Designing a nanobody against the competence protein ComK

How can a binder cover exposed aromatic side chains while also satisfying the charged groups and backbone atoms beside them? That is the problem posed by a largely helical site on ComK from Rummeliibacillus. The binder is a 119-residue nanobody, and both chains are numbered sequentially, not by an antibody scheme. Nothing here is measured; every structure and outcome is computed.

Target sequence: MEIIKIHEFYLTPDICMLKPILVDKRNYSLVIELNRQYIVSCTVTRLINYICTSLGTSLDISLEYSNYVFSKVNEHAKSDTIIKLPIILTALLQPYIFFPTASPKKKHNAWILWQNFRGHTIMNKQEMGLYFKKGVYIEEQLSFTTLSRQQYYASILYFRHMDEVINRHRKMDNRSIIERGLFLMT

Starting nanobody: EVQLVESGGGLVKPGGSLRLSCAASGFTLSRYHNFWFRQAPGKEREFVSAISRSGGTHYADSVKGRFTISRDNAKNSLYLQMNSLRAEDTAVYYCVTLENSDDGIKLYWGQGTLVTVSS

Predicted complex (target, then binder):
Amino acid sequence: MEIIKIHEFYLTPDICMLKPILVDKRNYSLVIELNRQYIVSCTVTRLINYICTSLGTSLDISLEYSNYVFSKVNEHAKSDTIIKLPIILTALLQPYIFFPTASPKKKHNAWILWQNFRGHTIMNKQEMGLYFKKGVYIEEQLSFTTLSRQQYYASILYFRHMDEVINRHRKMDNRSIIERGLFLMT
Amino acid sequence: EVQLVESGGGLVKPGGSLRLSCAASGFTLSRYHNFWFRQAPGKEREFVSAISRSGGTHYADSVKGRFTISRDNAKNSLYLQMNSLRAEDTAVYYCVTLENSDDGIKLYWGQGTLVTVSS
Repeated sequence: MEIIKIHEFYLTPDICMLKPILVDKRNYSLVIELNRQYIVSCTVTRLINYICTSLGTSLDISLEYSNYVFSKVNEHAKSDTIIKLPIILTALLQPYIFFPTASPKKKHNAWILWQNFRGHTIMNKQEMGLYFKKGVYIEEQLSFTTLSRQQYYASILYFRHMDEVINRHRKMDNRSIIERGLFLMT
Repeated sequence: EVQLVESGGGLVKPGGSLRLSCAASGFTLSRYHNFWFRQAPGKEREFVSAISRSGGTHYADSVKGRFTISRDNAKNSLYLQMNSLRAEDTAVYYCVTLENSDDGIKLYWGQGTLVTVSS
């Protein structure tokens, strides 16, 4: 299995999961994509933050945005969720939504790209089979309650983003209309 | 052709109840995540309630305890029971389904049903 350095990594739409792996007692990242797998010689936390910073944000900033979105929906979000929310990365042609399997502070936490995630099967109370596009299948230590919550949160971030895109276009149109209106009023 | 058709909206006094229905055709609701959203005049659309494929439910805090989402798989229909209605619940209510397929993410929106809560 190929091992690369963090600066050789680039984000693709083919990502399914970033999960921790031990390589010679070191905490590296296994990157599972639709057609390949490889290892990045850094922790999962460093890798997700590297992805964020390469897109002009940080993991902490992206989590703060998510917490803001959910404070409008769930008044209890700040008690339990500021560090266990999906993040949305919007500097690309399409948004990328990553959701965690546990608290980002936990060594066993993995990140799943929501767009390539298709569904699940329950193996037991603590274990899930995860289905992705193109027949990719991964077994993970993950409760149904956690997975269900993450799917809901990811959907809300997606809806919010799509509304912001539509509203941004309308504001640009309204600005043009206002400029034309100023000519007419003068 | 995929369609979502909402019904059950109307005029109701504060404290009253309404039950919204959403009939789906051209696909099976229970294979996807289903949602109710609402939009009041001059405001952004806001999340109301969700039911997952597996039947897990979620609610916006503003409606929790007053609204109940349900799905009847035999009738391929989604419902929203709204109790203890308030003036701020006045909005157009939309049934929404999120499909995440190999061809990408698709959102199916109904045309909406108007709920007016007024004395």

Each candidate makes one change to the current lead, initially this starting nanobody.

1. Q: Binder Val96, in CDR3, rests against target Phe159. Is leucine in place of Val96 predicted to strengthen or weaken binding? A: It is predicted to weaken it greatly, so valine stays. No reliable bound arrangement emerges, which suggests that the space beside Phe159 cannot take a longer side chain.

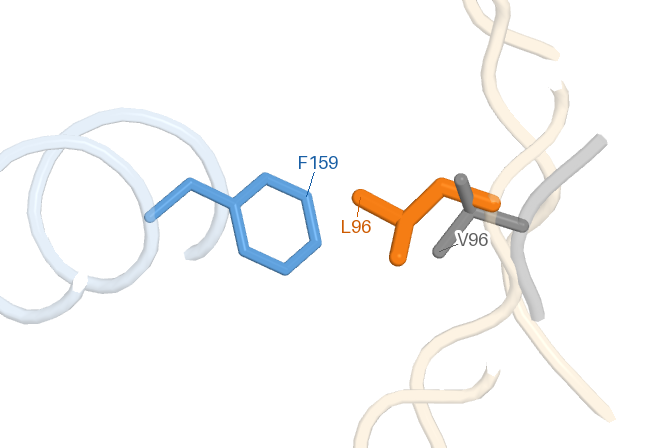
Leucine (orange) in place of Val96 (gray), with target Phe159 (blue). Throughout, dashed lines are the polar contacts of just the one model drawn; the discussion ignores those that don't recur across predictions.

2. Q: Binder Gly56, in CDR2, has no steady target contact. True or false: valine in place of Gly56 strengthens predicted binding. A: True, predicted binding improves, and this candidate becomes the current lead. Valine meets target Phe144, probably covering nonpolar surface that glycine leaves exposed.

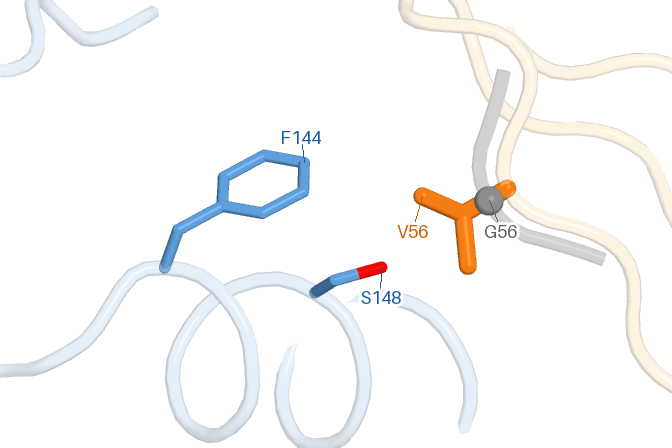
Valine in place of Gly56, with target Phe144 and Ser148.

3. Q: Binder His58, in CDR2, lies against target Tyr152. True or false: leucine in place of His58 would cost some predicted binding. A: True, the predicted loss is large, and the change is dropped. The nanobody can no longer be placed with confidence. A branched side chain may be a poor substitute for a flat ring against tyrosine.

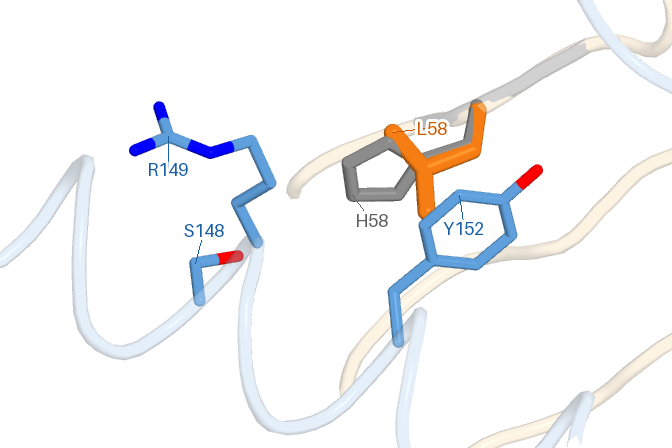
Leucine in place of His58, overlaid on the earlier design's pose, with target Ser148, Arg149 and Tyr152.

4. Q: Binder Ile105, in CDR3, touches target Trp114, Gln115 and Tyr158. Would valine in place of Ile105 make binding weaker or stronger? A: Probably neither; predicted binding is roughly equal, and isoleucine stays. Valine loses Gln115 but keeps both aromatic partners, which may be enough. Binder Asn100 and Ser101 also gain hydrogen bonds to target Arg118.

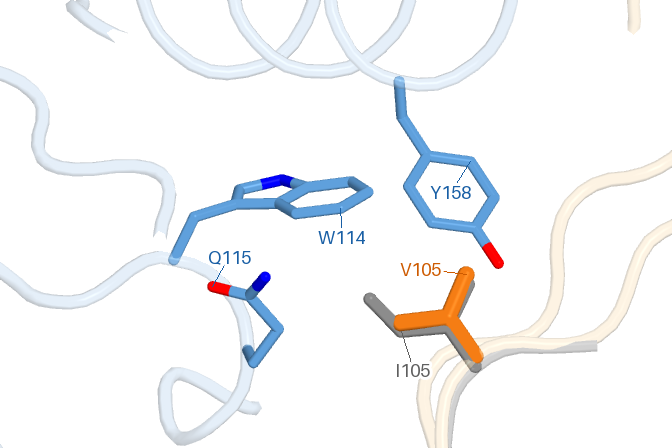
Valine in place of Ile105, with target Trp114, Gln115 and Tyr158.

5. Q: Binder Phe35, in CDR1, covers target Ser155 and Phe159. Is methionine in place of Phe35 predicted to strengthen or weaken binding? A: It is predicted to weaken it sharply, and the current lead stands. The complex has no dependable geometry. Methionine is nonpolar too, so the ring's shape and rigidity probably matter.

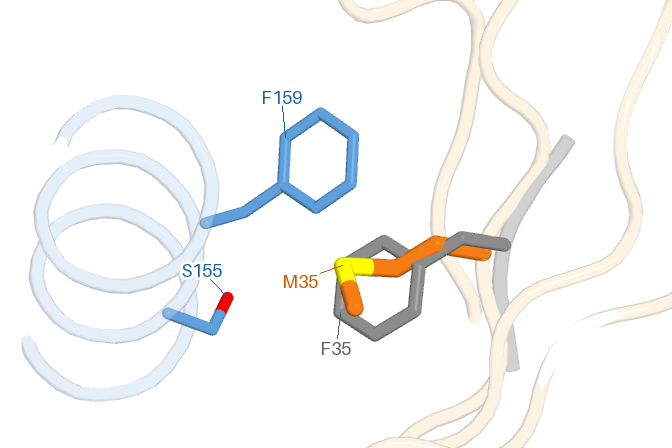
Methionine in place of Phe35, with target Ser155 and Phe159.

6. Q: Binder Tyr108, in CDR3, makes no lasting target contact. True or false: phenylalanine in place of Tyr108 strengthens predicted binding. A: False; predicted binding is essentially unchanged, and tyrosine stays. Phenylalanine does not engage the target either, so the hydroxyl seems dispensable. Contacts gained elsewhere, from binder Ala50 to target Tyr152 and from binder Asn100 and Ser101 to target Arg118, bring no evident benefit.

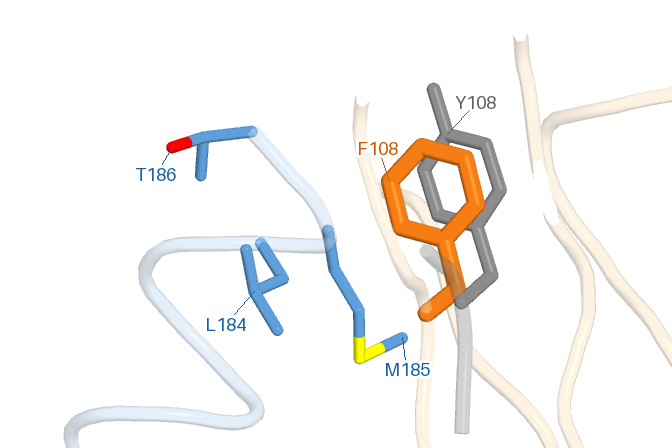
Phenylalanine in place of Tyr108, with target Leu184, Met185 and Thr186.

7. Q: Binder Leu107, in CDR3, sits against target Tyr158 and Phe159. True or false: phenylalanine in place of Leu107 would cost some predicted binding. A: True, modelled binding falls, so leucine stays. The ring keeps both partners, but binder Phe35, Val96 and Leu98 all lose contact with Phe159. Its bulk probably disturbs the cluster they share.

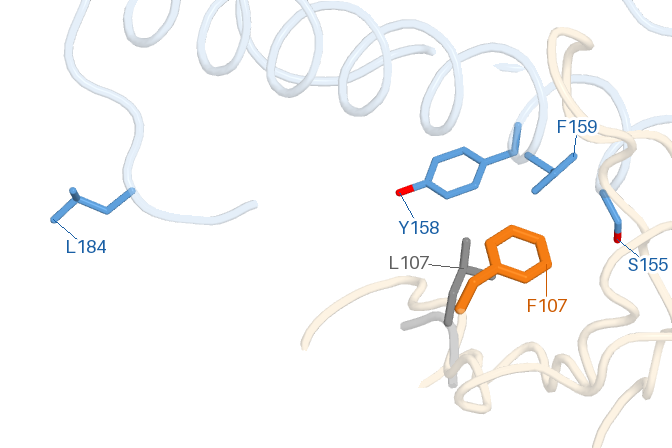
Phenylalanine in place of Leu107, with target Ser155, Tyr158, Phe159 and Leu184.

8. Q: Binder Asn100, in CDR3, hydrogen-bonds to the target backbone at Trp114 and Phe117. Would tryptophan in place of Asn100 make binding weaker or stronger? A: Much weaker, by prediction, and the change is discarded. No convincing complex forms. Tryptophan probably can neither fit this spot nor reproduce the small amide's hydrogen bonds.

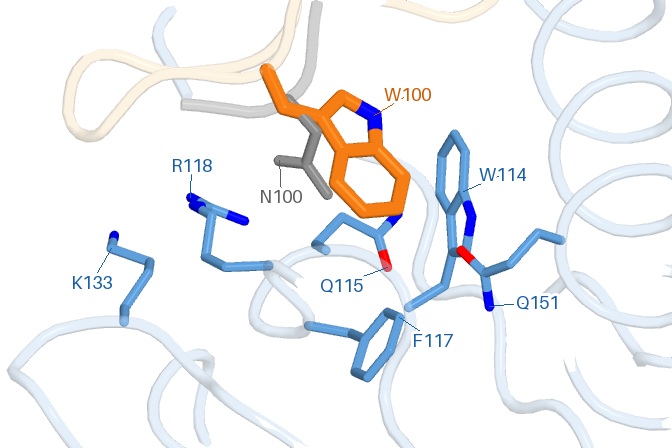
Tryptophan in place of Asn100, with target Trp114, Gln115, Phe117 and Arg118.

9. Q: Binder Ile105 still contacts target Trp114, Gln115 and Tyr158. Is proline in place of Ile105 predicted to strengthen or weaken binding? A: It is predicted to weaken it severely, so isoleucine remains. The nanobody's placement becomes uncertain. Since the similarly small valine is tolerated, proline's constrained backbone and missing amide hydrogen are likelier causes than size.

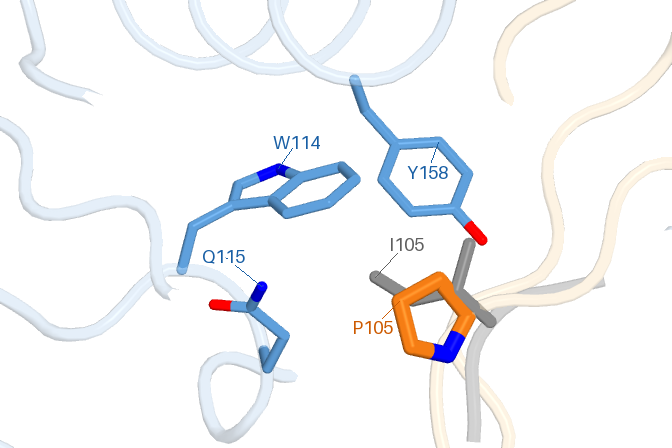
Proline in place of Ile105, with target Trp114, Gln115 and Tyr158.

10. Q: Binder Phe35 presses on target Ser155 and Phe159. True or false: serine in place of Phe35 strengthens predicted binding. A: False; predicted binding gets weaker, and phenylalanine stays. Serine makes no steady contact, while binder His33 now touches and hydrogen-bonds to target Ser155. That may partly offset the missing ring and explain why serine costs less than methionine.

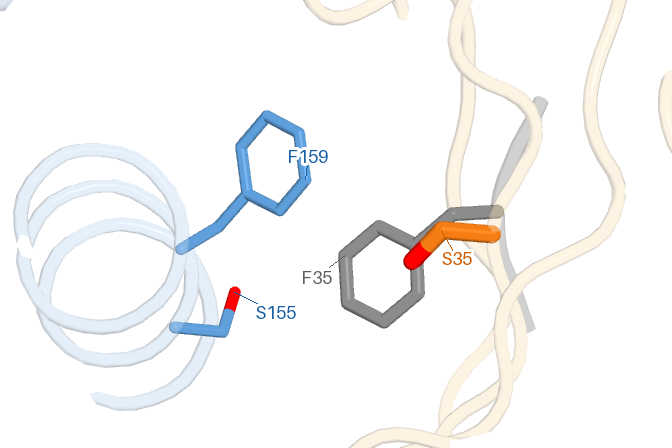
Serine in place of Phe35, with target Ser155 and Phe159.

11. Q: Binder His58 has target Tyr152 as its partner. True or false: phenylalanine in place of His58 would cost some predicted binding. A: False; the candidate gains predicted binding and becomes the current lead, carrying Val56 and Phe58. The new ring spans target Ser148, Arg149 and Tyr152. Together with the leucine result, this suggests that the helix favors a flat aromatic face over nonpolar character alone.

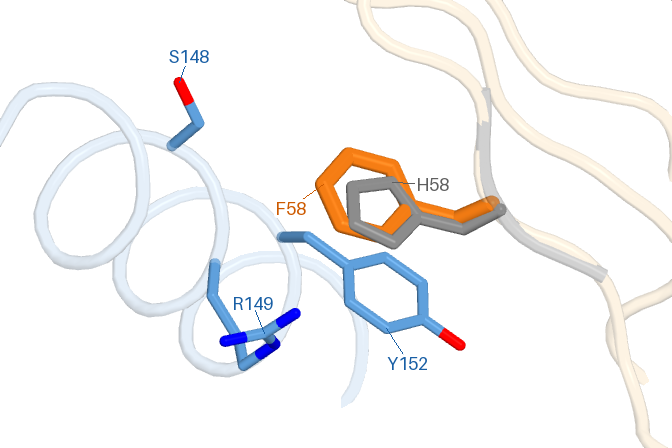
Phenylalanine in place of His58, with target Ser148, Arg149 and Tyr152.

12. Q: Binder Ile105 nestles against target Trp114, Gln115 and Tyr158. Would asparagine in place of Ile105 make binding weaker or stronger? A: Far weaker binding is expected, and the current lead stands. Asparagine still touches both aromatic residues, as valine does, so burying a polar amide is the likely cost. Binder Leu98 also shifts from target Phe159 to Tyr158, and binder Arg45 comes near the like charge of target Arg170.

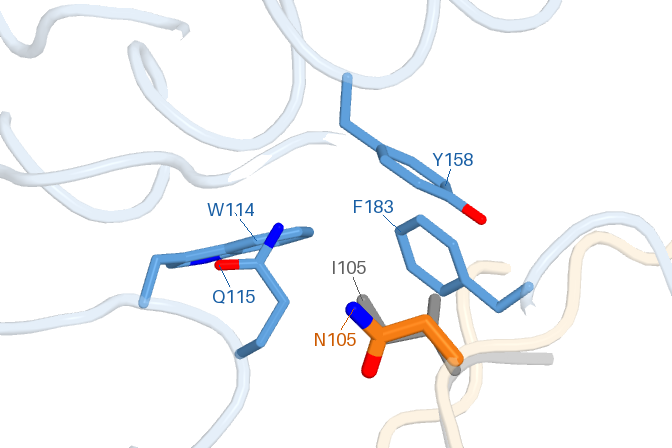
Asparagine in place of Ile105, with target Trp114, Gln115, Tyr158 and Phe183.

13. Q: Binder Val56 now touches target Phe144 and Ser148. Is isoleucine in place of Val56 predicted to strengthen or weaken binding? A: It is predicted to weaken it greatly, so valine is kept. Isoleucine retains Phe144 but loses Ser148. The extra carbon may spoil a close fit, though the contacts alone do not explain so large a drop.

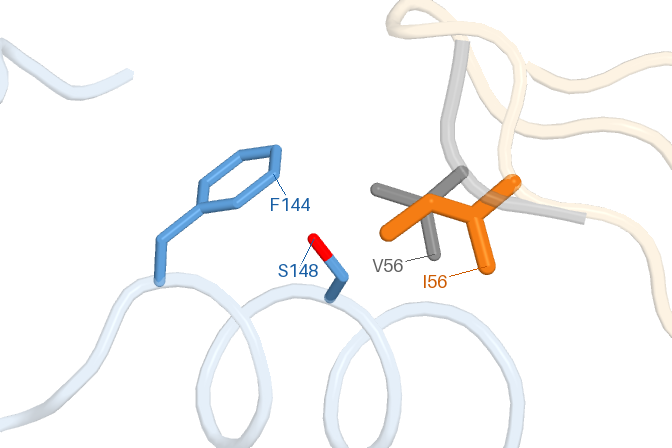
Isoleucine in place of Val56, with target Phe144 and Ser148.

14. Q: Binder Ser52, in CDR2, has no consistent target partner. True or false: leucine in place of Ser52 strengthens predicted binding. A: True, predicted binding improves greatly, making this the current lead. Leucine reaches target Ser148 and probably fills a gap near binder Val56 and Phe58, forming a continuous nonpolar surface against the helix.

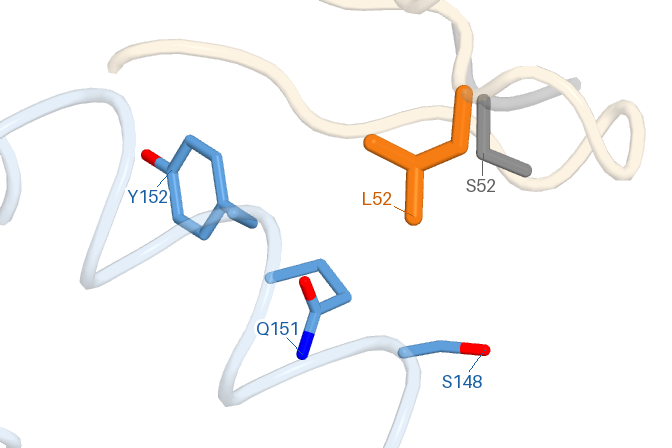
Leucine in place of Ser52, with target Ser148, Gln151 and Tyr152.

15. Q: Binder Ser54, in CDR2, touches target Phe144. True or false: histidine in place of Ser54 would cost some predicted binding. A: False; predicted binding holds about level, and serine stays. Histidine keeps Phe144 and adds target His120, a contact perhaps too exposed to water to contribute much.

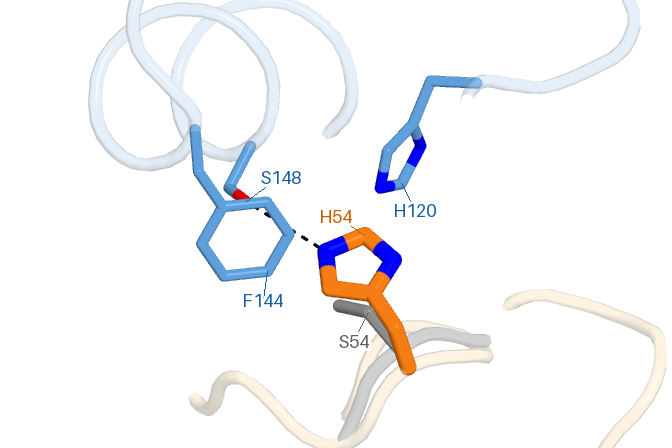
Histidine in place of Ser54, with target His120, Phe144 and Ser148.

16. Q: Binder Ala50, in CDR2, only grazes target Tyr152. Would tyrosine in place of Ala50 make binding weaker or stronger? A: Weaker, as modelled, so alanine remains. The tyrosine lies against Tyr152 and hydrogen-bonds to target Ser155, while binder Leu52, Tyr59 and Ser101 gain contacts with target Gln151, Asn74 and Lys133, respectively. However, binder Leu98 loses target Phe159, which may outweigh these additions.

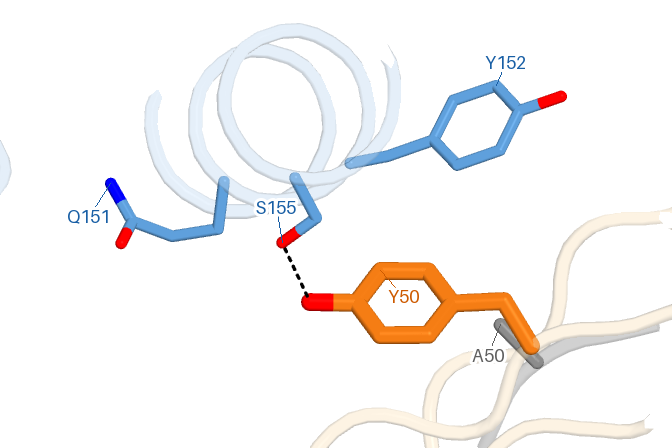
Tyrosine in place of Ala50, with target Gln151, Tyr152 and Ser155.

The best design carries leucine in place of Ser52, valine in place of Gly56 and phenylalanine in place of His58. Its interface is modelled with confidence, and it is predicted to bind far better than the starting nanobody.

Final sequence: EVQLVESGGGLVKPGGSLRLSCAASGFTLSRYHNFWFRQAPGKEREFVSAILRSGVTFYADSVKGRFTISRDNAKNSLYLQMNSLRAEDTAVYYCVTLENSDDGIKLYWGQGTLVTVSS

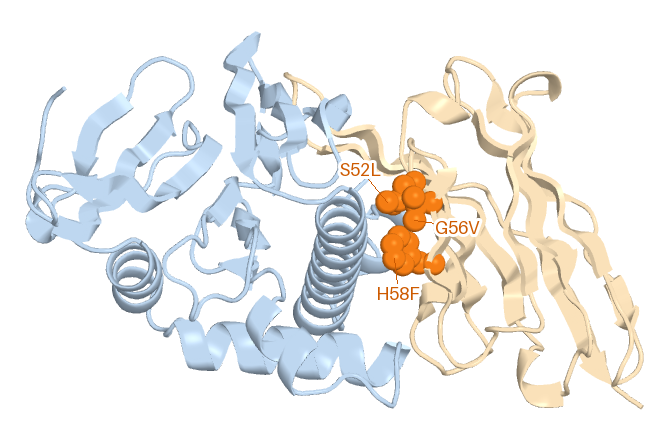
The final complex, with the target pale blue, the binder pale orange and the changed side chains as orange spheres.

The predictions favor a closely fitted CDR2 along the target helix from Phe144 to Tyr152: leucine at binder position 52, compact valine at 56 and a phenyl ring at 58. They also favor keeping binder Phe35, Val96, Leu98 and Leu107 around target Phe159, isoleucine or valine at binder position 105 against target Trp114 and Tyr158, and the small amide of binder Asn100 against the target backbone. The salt bridge from binder Asp102 to target Arg118 and the framework contacts of binder Phe37, Phe47, Asp61 and Trp109 are also present, though no candidate tests them.

The predictions disfavor extra bulk at binder positions 50, 96, 100 and 107, going beyond valine to isoleucine at 56, removing the ring at 35 or 58, and placing proline or a polar amide at 105. Added contacts appear most useful when they fill unused space and leave the packing around target Phe159 intact.